# Changing a nanobody against a sponge death domain-containing protein

The target is a death domain-containing protein from Amphimedon queenslandica.

Target sequence: MESHLDSRPSLAELMREVCLTAEWHHIGVMLDLDPDKLNAIHHSTTSVSDKTSDMYKLWLDSKPQATRRQLVEVLESMDLNRKALDYKKYLKGKITSFA

Starting nanobody, numbered sequentially along the chain: QVQLQESGGGLVQPGGSLRLSCAASGSFKVPFRMGWYRQAPGKQREQVATISYIQYTNYADSVKGRFTISRDNAKNTVYLQMNSLKPEDTAVYYCNALYSDGSPSMGQSWGQGTQVTVSS

Every structure here is a computed model, and every binding outcome is a prediction rather than a measurement.

## R33G

The binder's R33, in CDR1, forms a salt bridge with target D32, and glycine removes its side chain. With R33G installed, the nanobody is predicted to be a far inferior binder.

The mutant cannot be placed reliably on the target, so there are no new contacts to read. The salt bridge is probably an anchor, although glycine may also loosen the backbone. The starting design remains the baseline, the best design so far, on which each mutant is built.

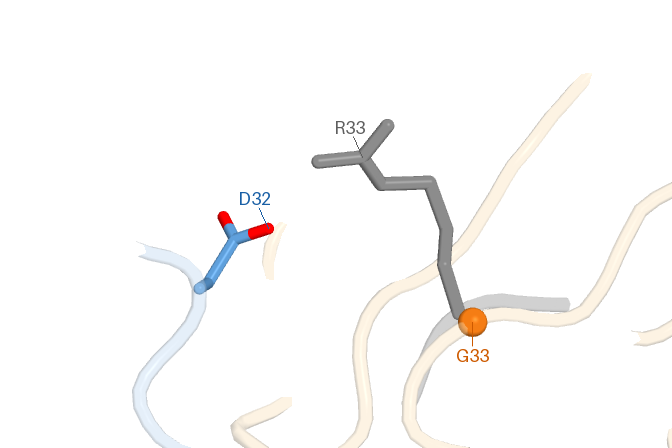
R33G beside target D32, with the old side chain in gray, the new residue in orange and the target in blue. Here and below, any dashes link polar atoms that lie close in one sampled model; the description keeps to bonds found in a majority of the models.

## K29L+I54V

Binder K29, in CDR1, has no lasting contact with the target, while I54, in CDR2, rests against target L31 and Q70. The prediction marks K29L+I54V as affinity-enhancing.

L29 also stays out of contact, and V54 keeps the same partners. Nearby, binder Y53 gains a hydrogen bond to the backbone of target E73. The smaller valine may let CDR2 settle differently, but neither change can be credited alone. Both enter the baseline.

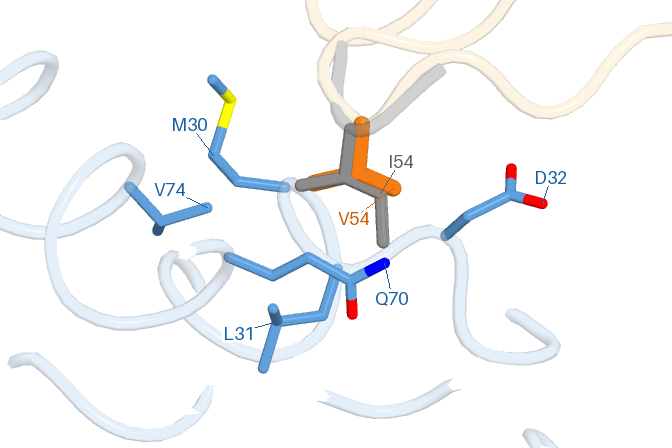
I54V among target M30, L31, D32, Q70 and V74.

## Y56R

Binder Y56, in CDR2, lies against target D32 and K63. Carrying Y56R, the nanobody is expected to bind far less readily.

The arginine forms a salt bridge with D32 but also brings its positive charge close to K63. That repulsion, perhaps with competition against binder R33 for D32, likely outweighs the gain. A new charge has to suit all its neighbors. Y56 stays.

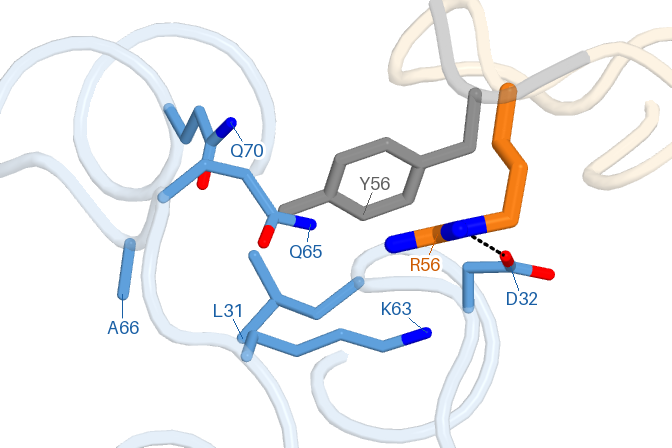
Y56R with target L31, D32, K63, Q65, A66 and Q70.

## S52R

The small S52 of the binder's CDR2 sits against target D32. With arginine in its place, the predicted binding is far weaker.

No dependable bound arrangement emerges. Arginine could in principle pair with aspartate, but this position probably lacks room for such a long side chain. The baseline keeps serine.

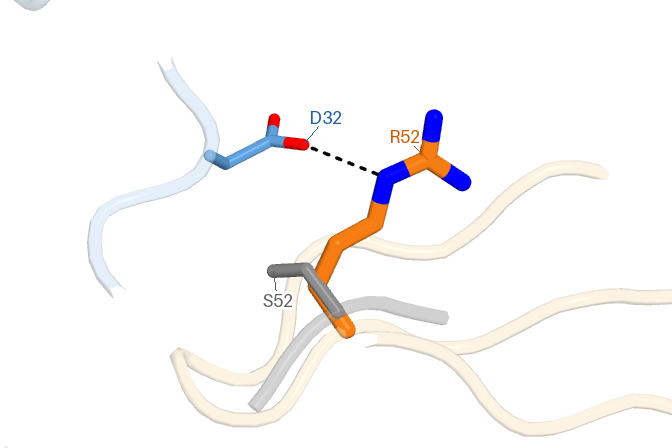
S52R beside target D32.

## F32I

Binder F32, in CDR1, lays its ring against target V29 and M30. The computed verdict on F32I is strongly affinity-reducing.

Isoleucine still touches both residues. Elsewhere, binder Y56 gains contact with target Q70, and binder P104 loses target H42. These shifts do not clearly explain so large a loss, though a side chain that branches next to the backbone may fit poorly here. The change is dropped.

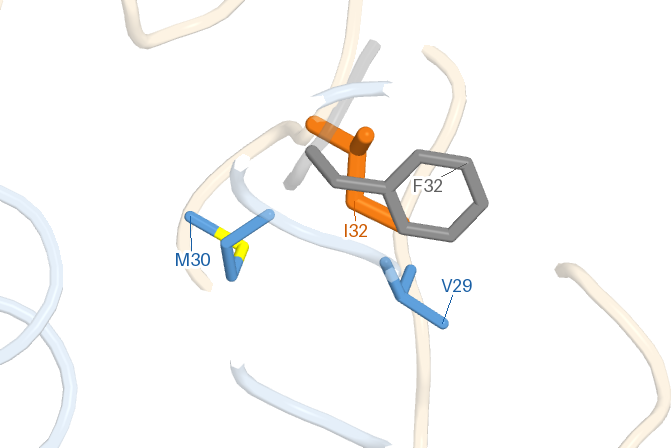
F32I against target V29 and M30.

## S103R

Binder S103, in CDR3, only grazes target H25. With S103R, the nanobody is expected to bind about as before.

The arginine finds no stable partner and probably faces solvent, where its length and charge matter little. The baseline is unchanged.

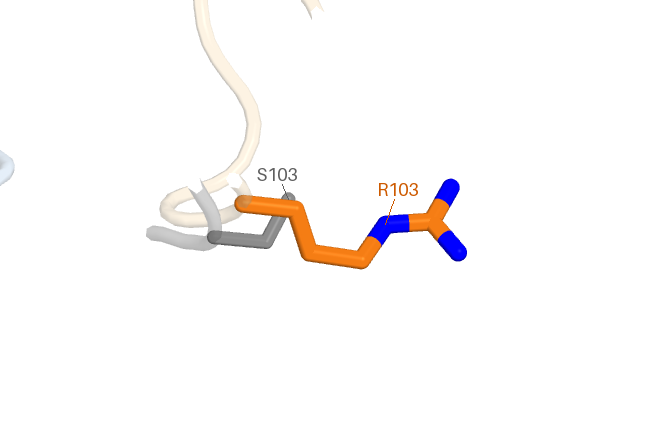
S103R, with no target residue near enough to draw.

## Y53F

Binder Y53, in CDR2, nestles against target M30, E73, V74 and S77 and hydrogen-bonds to the E73 backbone. Phenylalanine removes only its hydroxyl. With Y53F installed, the nanobody is predicted to be a superior binder.

The hydrogen bond disappears, but the ring keeps all its neighbors. A hydroxyl must shed water to enter an interface, and this one's hydrogen bond may not have repaid that cost beside the nonpolar M30 and V74. Y53F joins the baseline.

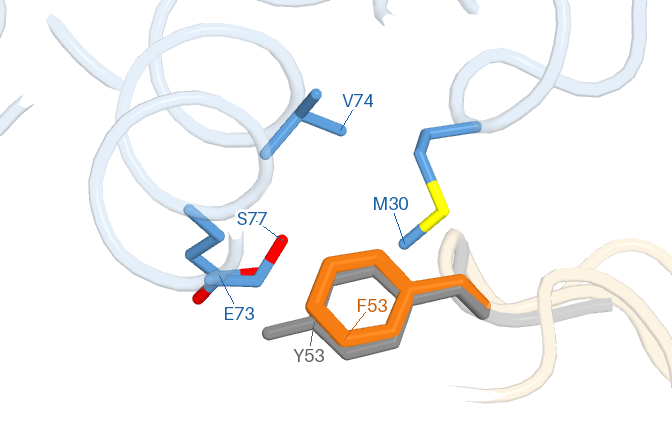
Y53F among target M30, E73, V74 and S77.

## F32P

Proline replaces the binder's aromatic F32, which touches target V29 and M30. The prediction for F32P is roughly affinity-neutral.

Proline keeps both contacts, and binder M106 now reaches target V29. An aromatic ring therefore seems dispensable, perhaps because proline's compact ring and M106 together cover the same nonpolar surface. With no clear gain, F32 stays.

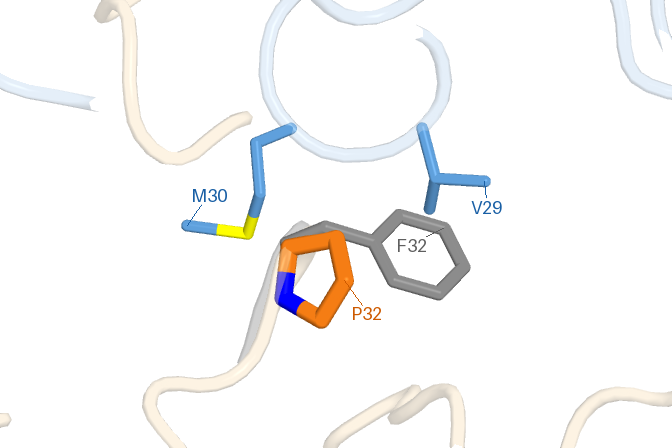
F32P against target V29 and M30.

## F32Y

This change adds a hydroxyl to binder F32, the ring lying on target V29 and M30. The F32Y mutant is expected to bind as readily as the baseline.

Tyrosine makes the same contacts, which suggests that the ring does the work and the hydroxyl is accommodated at little cost. The change is not carried forward.

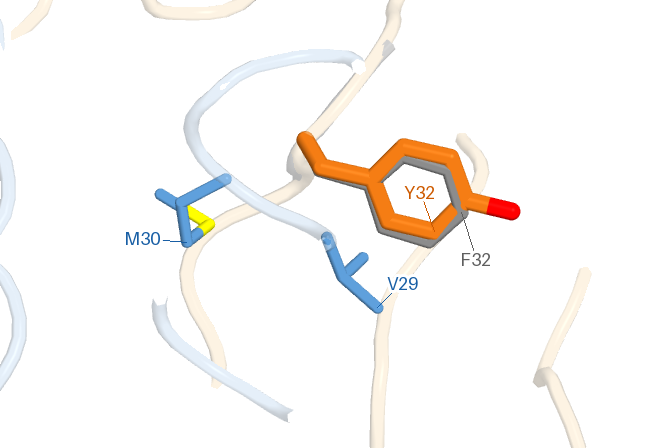
F32Y against target V29 and M30.

## Y56I

In the current baseline, binder Y56 touches target D32 and K63 and also hydrogen-bonds to target Q70. With Y56I installed, the nanobody is predicted to be an essentially equivalent binder.

Isoleucine stays against D32 and K63 but gives up the hydrogen bond. Neither that bond nor the ring appears essential, which supports blaming the earlier Y56R loss on what arginine brought in. Y56 remains.

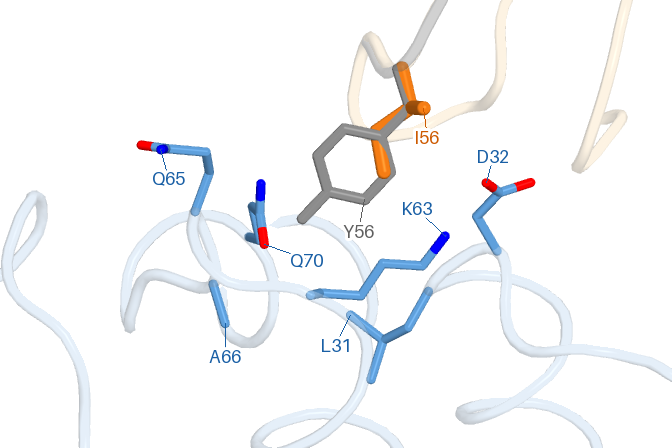
Y56I with target L31, D32, K63, Q65, A66 and Q70.

## F32L+S100P

Binder F32 contacts target V29 and M30, while S100, in CDR3, contacts target H26. Together, F32L+S100P are computed to be strongly affinity-reducing.

L32 keeps its partners, and P100 touches M30 as well as H26, so lost contacts are not the explanation. Proline may strain CDR3, or leucine may fit poorly, and this mutant cannot separate the two. Both changes are dropped.

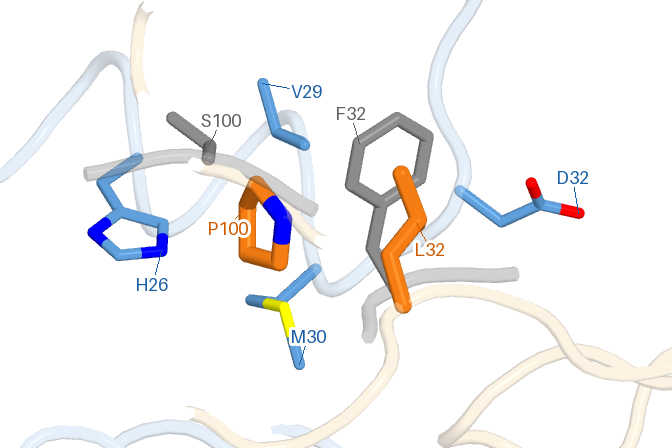
F32L+S100P with target H26, V29, M30 and D32.

## Y56N

Small, polar asparagine replaces binder Y56, which leans on target D32 and K63 and hydrogen-bonds to Q70. Carrying Y56N, the nanobody is expected to bind much as before.

Asparagine exchanges those contacts for a hydrogen bond to D32, apparently an even trade. Position 56 seems to accept uncharged side chains of quite different shapes. The baseline keeps tyrosine.

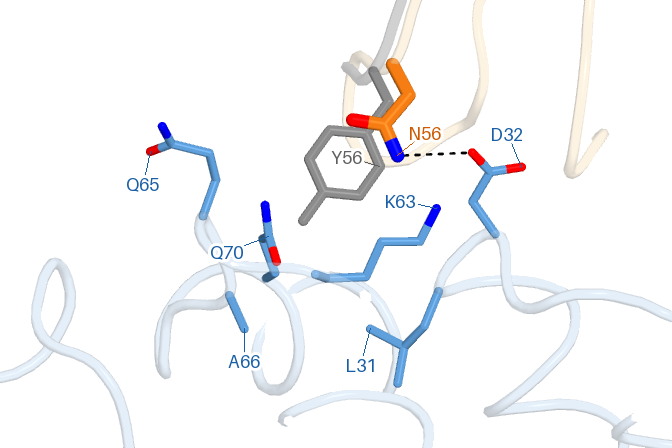
Y56N with target L31, D32, K63, Q65, A66 and Q70.

## F32V

Valine shortens binder F32, which spans target V29 and M30. With F32V installed, the nanobody is predicted to be an inferior binder.

V32 touches V29 but no longer M30. Binder M106 gains target V29, while binder Y56 loses target D32. Small size alone is an unlikely cause, since proline is tolerated. Valine and isoleucine both branch at the beta carbon, next to the backbone, and that shared shape may be the problem. F32 stays.

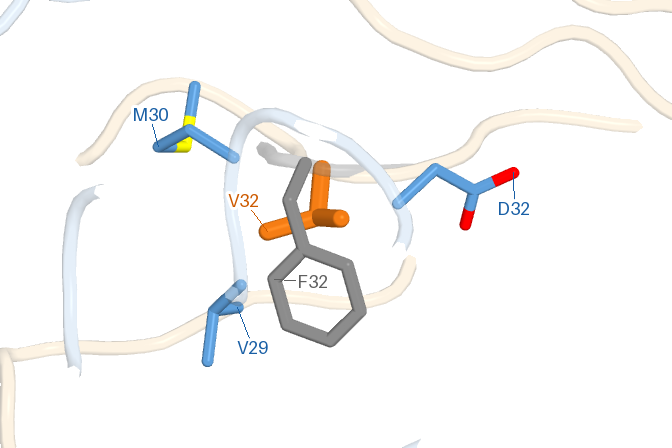
F32V with target V29, M30 and D32.

## Y56N+P104G

Binder Y56 contacts target D32, K63 and Q70, and P104, in CDR3, rests on target H42. The prediction marks Y56N+P104G as about affinity-neutral.

N56 again hydrogen-bonds to D32, while G104 has no persistent contact. Because Y56N alone is also neutral, the contact between P104 and H42 probably contributes little. Neither change is kept.

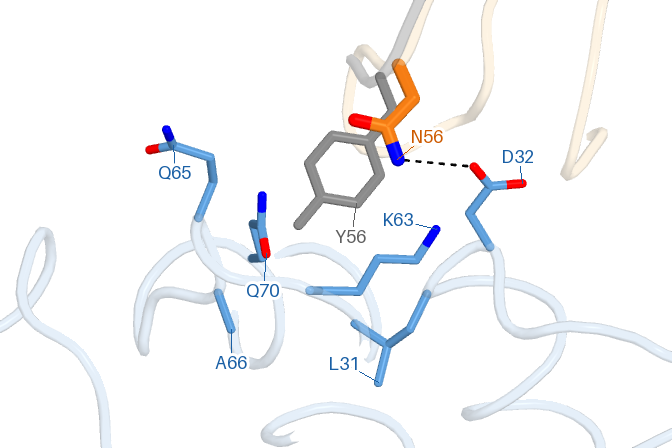
The Y56N change of this pair, with target L31, D32, K63, Q65, A66 and Q70.

## S100W

Binder S100 touches target H26, and tryptophan puts a much larger side chain there. Carrying S100W, the nanobody is expected to bind more readily.

The indole keeps H26 and extends to target H25 and V29 on the same helix. Its broad, flat face likely buries surface that serine leaves exposed, and it suits both histidine rings and a nonpolar valine. S100W joins the baseline.

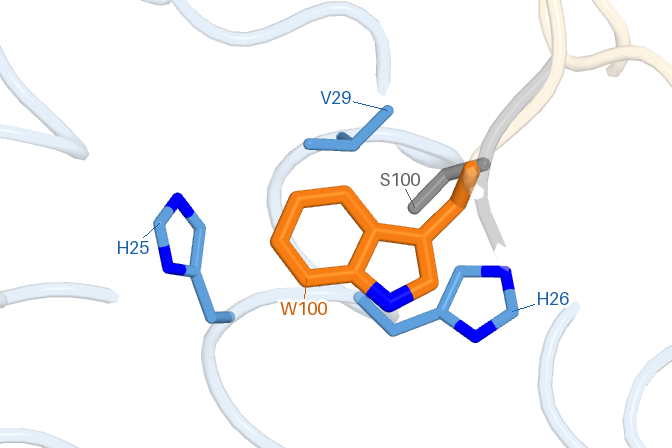
S100W against target H25, H26 and V29.

## G102R

Binder G102, in CDR3, makes no sustained contact with the target. With G102R installed, the predicted binding is about equivalent.

Arginine finds no partner either. As at position 103, a charge on this stretch of the loop seems too remote to matter. Glycine stays.

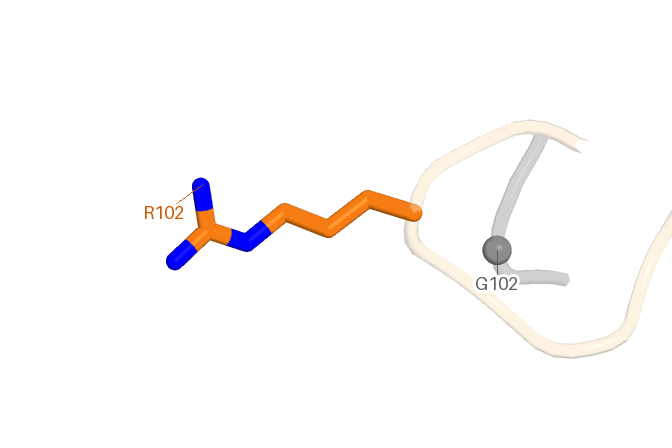
G102R, with no target residue near enough to draw.

## S52H

Histidine puts a ring where binder S52 meets target D32. The computed effect of S52H is strongly affinity-reducing.

H52 hydrogen-bonds to the backbone of target V29 and M30 and presses against M30, L31 and D32. However, binder V30 loses target M30, and binder R33 loses its salt bridge to D32. The ring probably wedges in at the expense of more valuable interactions. Read alongside S52R, this suggests that position 52 needs to be small, and serine is retained.

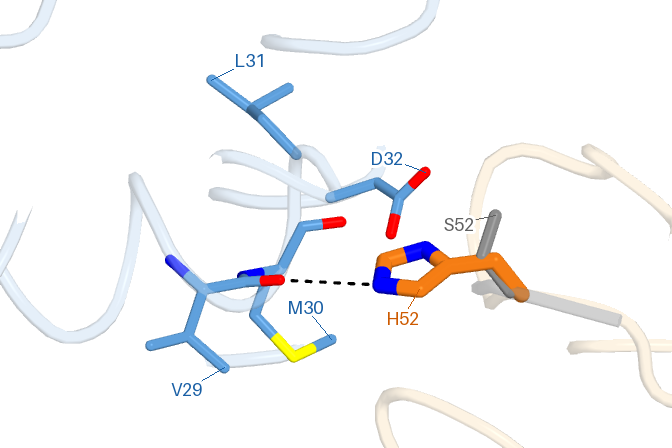
S52H among target V29, M30, L31 and D32.

## V30W+V54M

Binder V30, in CDR1, now touches target M30 and S77, while binder V54 touches target L31 and Q70. With both enlarged in V30W+V54M, the nanobody is expected to bind far less readily.

W30 keeps S77 but loses M30. M54 retains its partners, but binder Y56 loses its hydrogen bond to Q70. That bond seemed dispensable earlier, so crowding is a likelier cause, though either change could be responsible. Neither is kept.

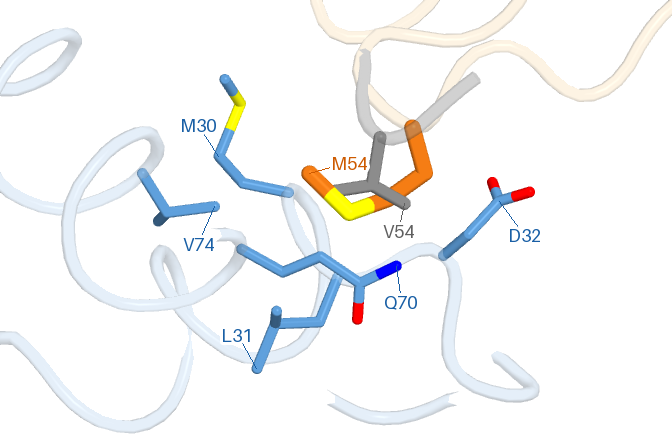
V54M among target M30, L31, D32, Q70 and V74.

## K29L+Y53F+I54V+S100W

The best design overall carries these four changes. It is predicted to bind far better than the starting nanobody, and its interface is modeled with confidence.

Final sequence: QVQLQESGGGLVQPGGSLRLSCAASGSFLVPFRMGWYRQAPGKQREQVATISFVQYTNYADSVKGRFTISRDNAKNTVYLQMNSLKPEDTAVYYCNALYWDGSPSMGQSWGQGTQVTVSS

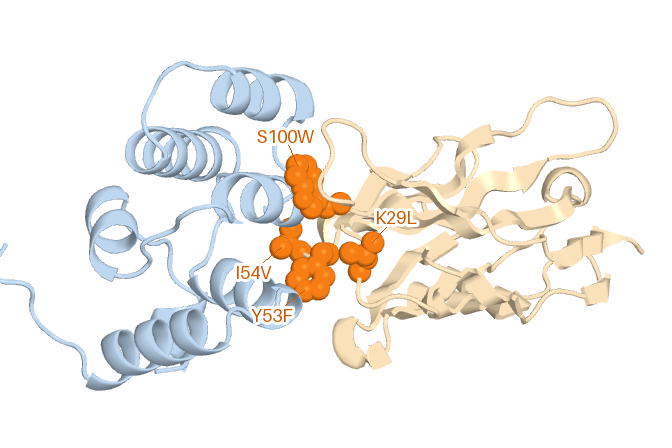
The final complex, with the target in pale blue, the binder in pale orange and the side chains that differ from the start as orange spheres.

## What this target wants from a binder

The predictions favor nonpolar cover for the target's helices. Binder F53 lies against target M30, E73, V74 and S77, where phenylalanine is preferred to tyrosine. Binder W100 spreads a large aromatic face over target H25, H26 and V29. Binder V30, F32 and M106 complete the cover around target V29 and M30. Position 32 accepts phenylalanine, tyrosine or proline, while beta-branched isoleucine and valine are disfavored.

Around target D32, the predictions favor keeping the salt bridge from binder R33 and a small serine at position 52. Compact V54 suits target L31 and Q70, although its predicted benefit cannot be separated from K29L. Binder position 56 tolerates tyrosine, isoleucine or asparagine, but a positive charge there, beside target K63, is best avoided.

The predictions also argue against the pairs F32L+S100P and V30W+V54M, and show no gain from arginine at binder position 102 or 103. They favor added bulk where it covers new surface while leaving the existing anchors in place.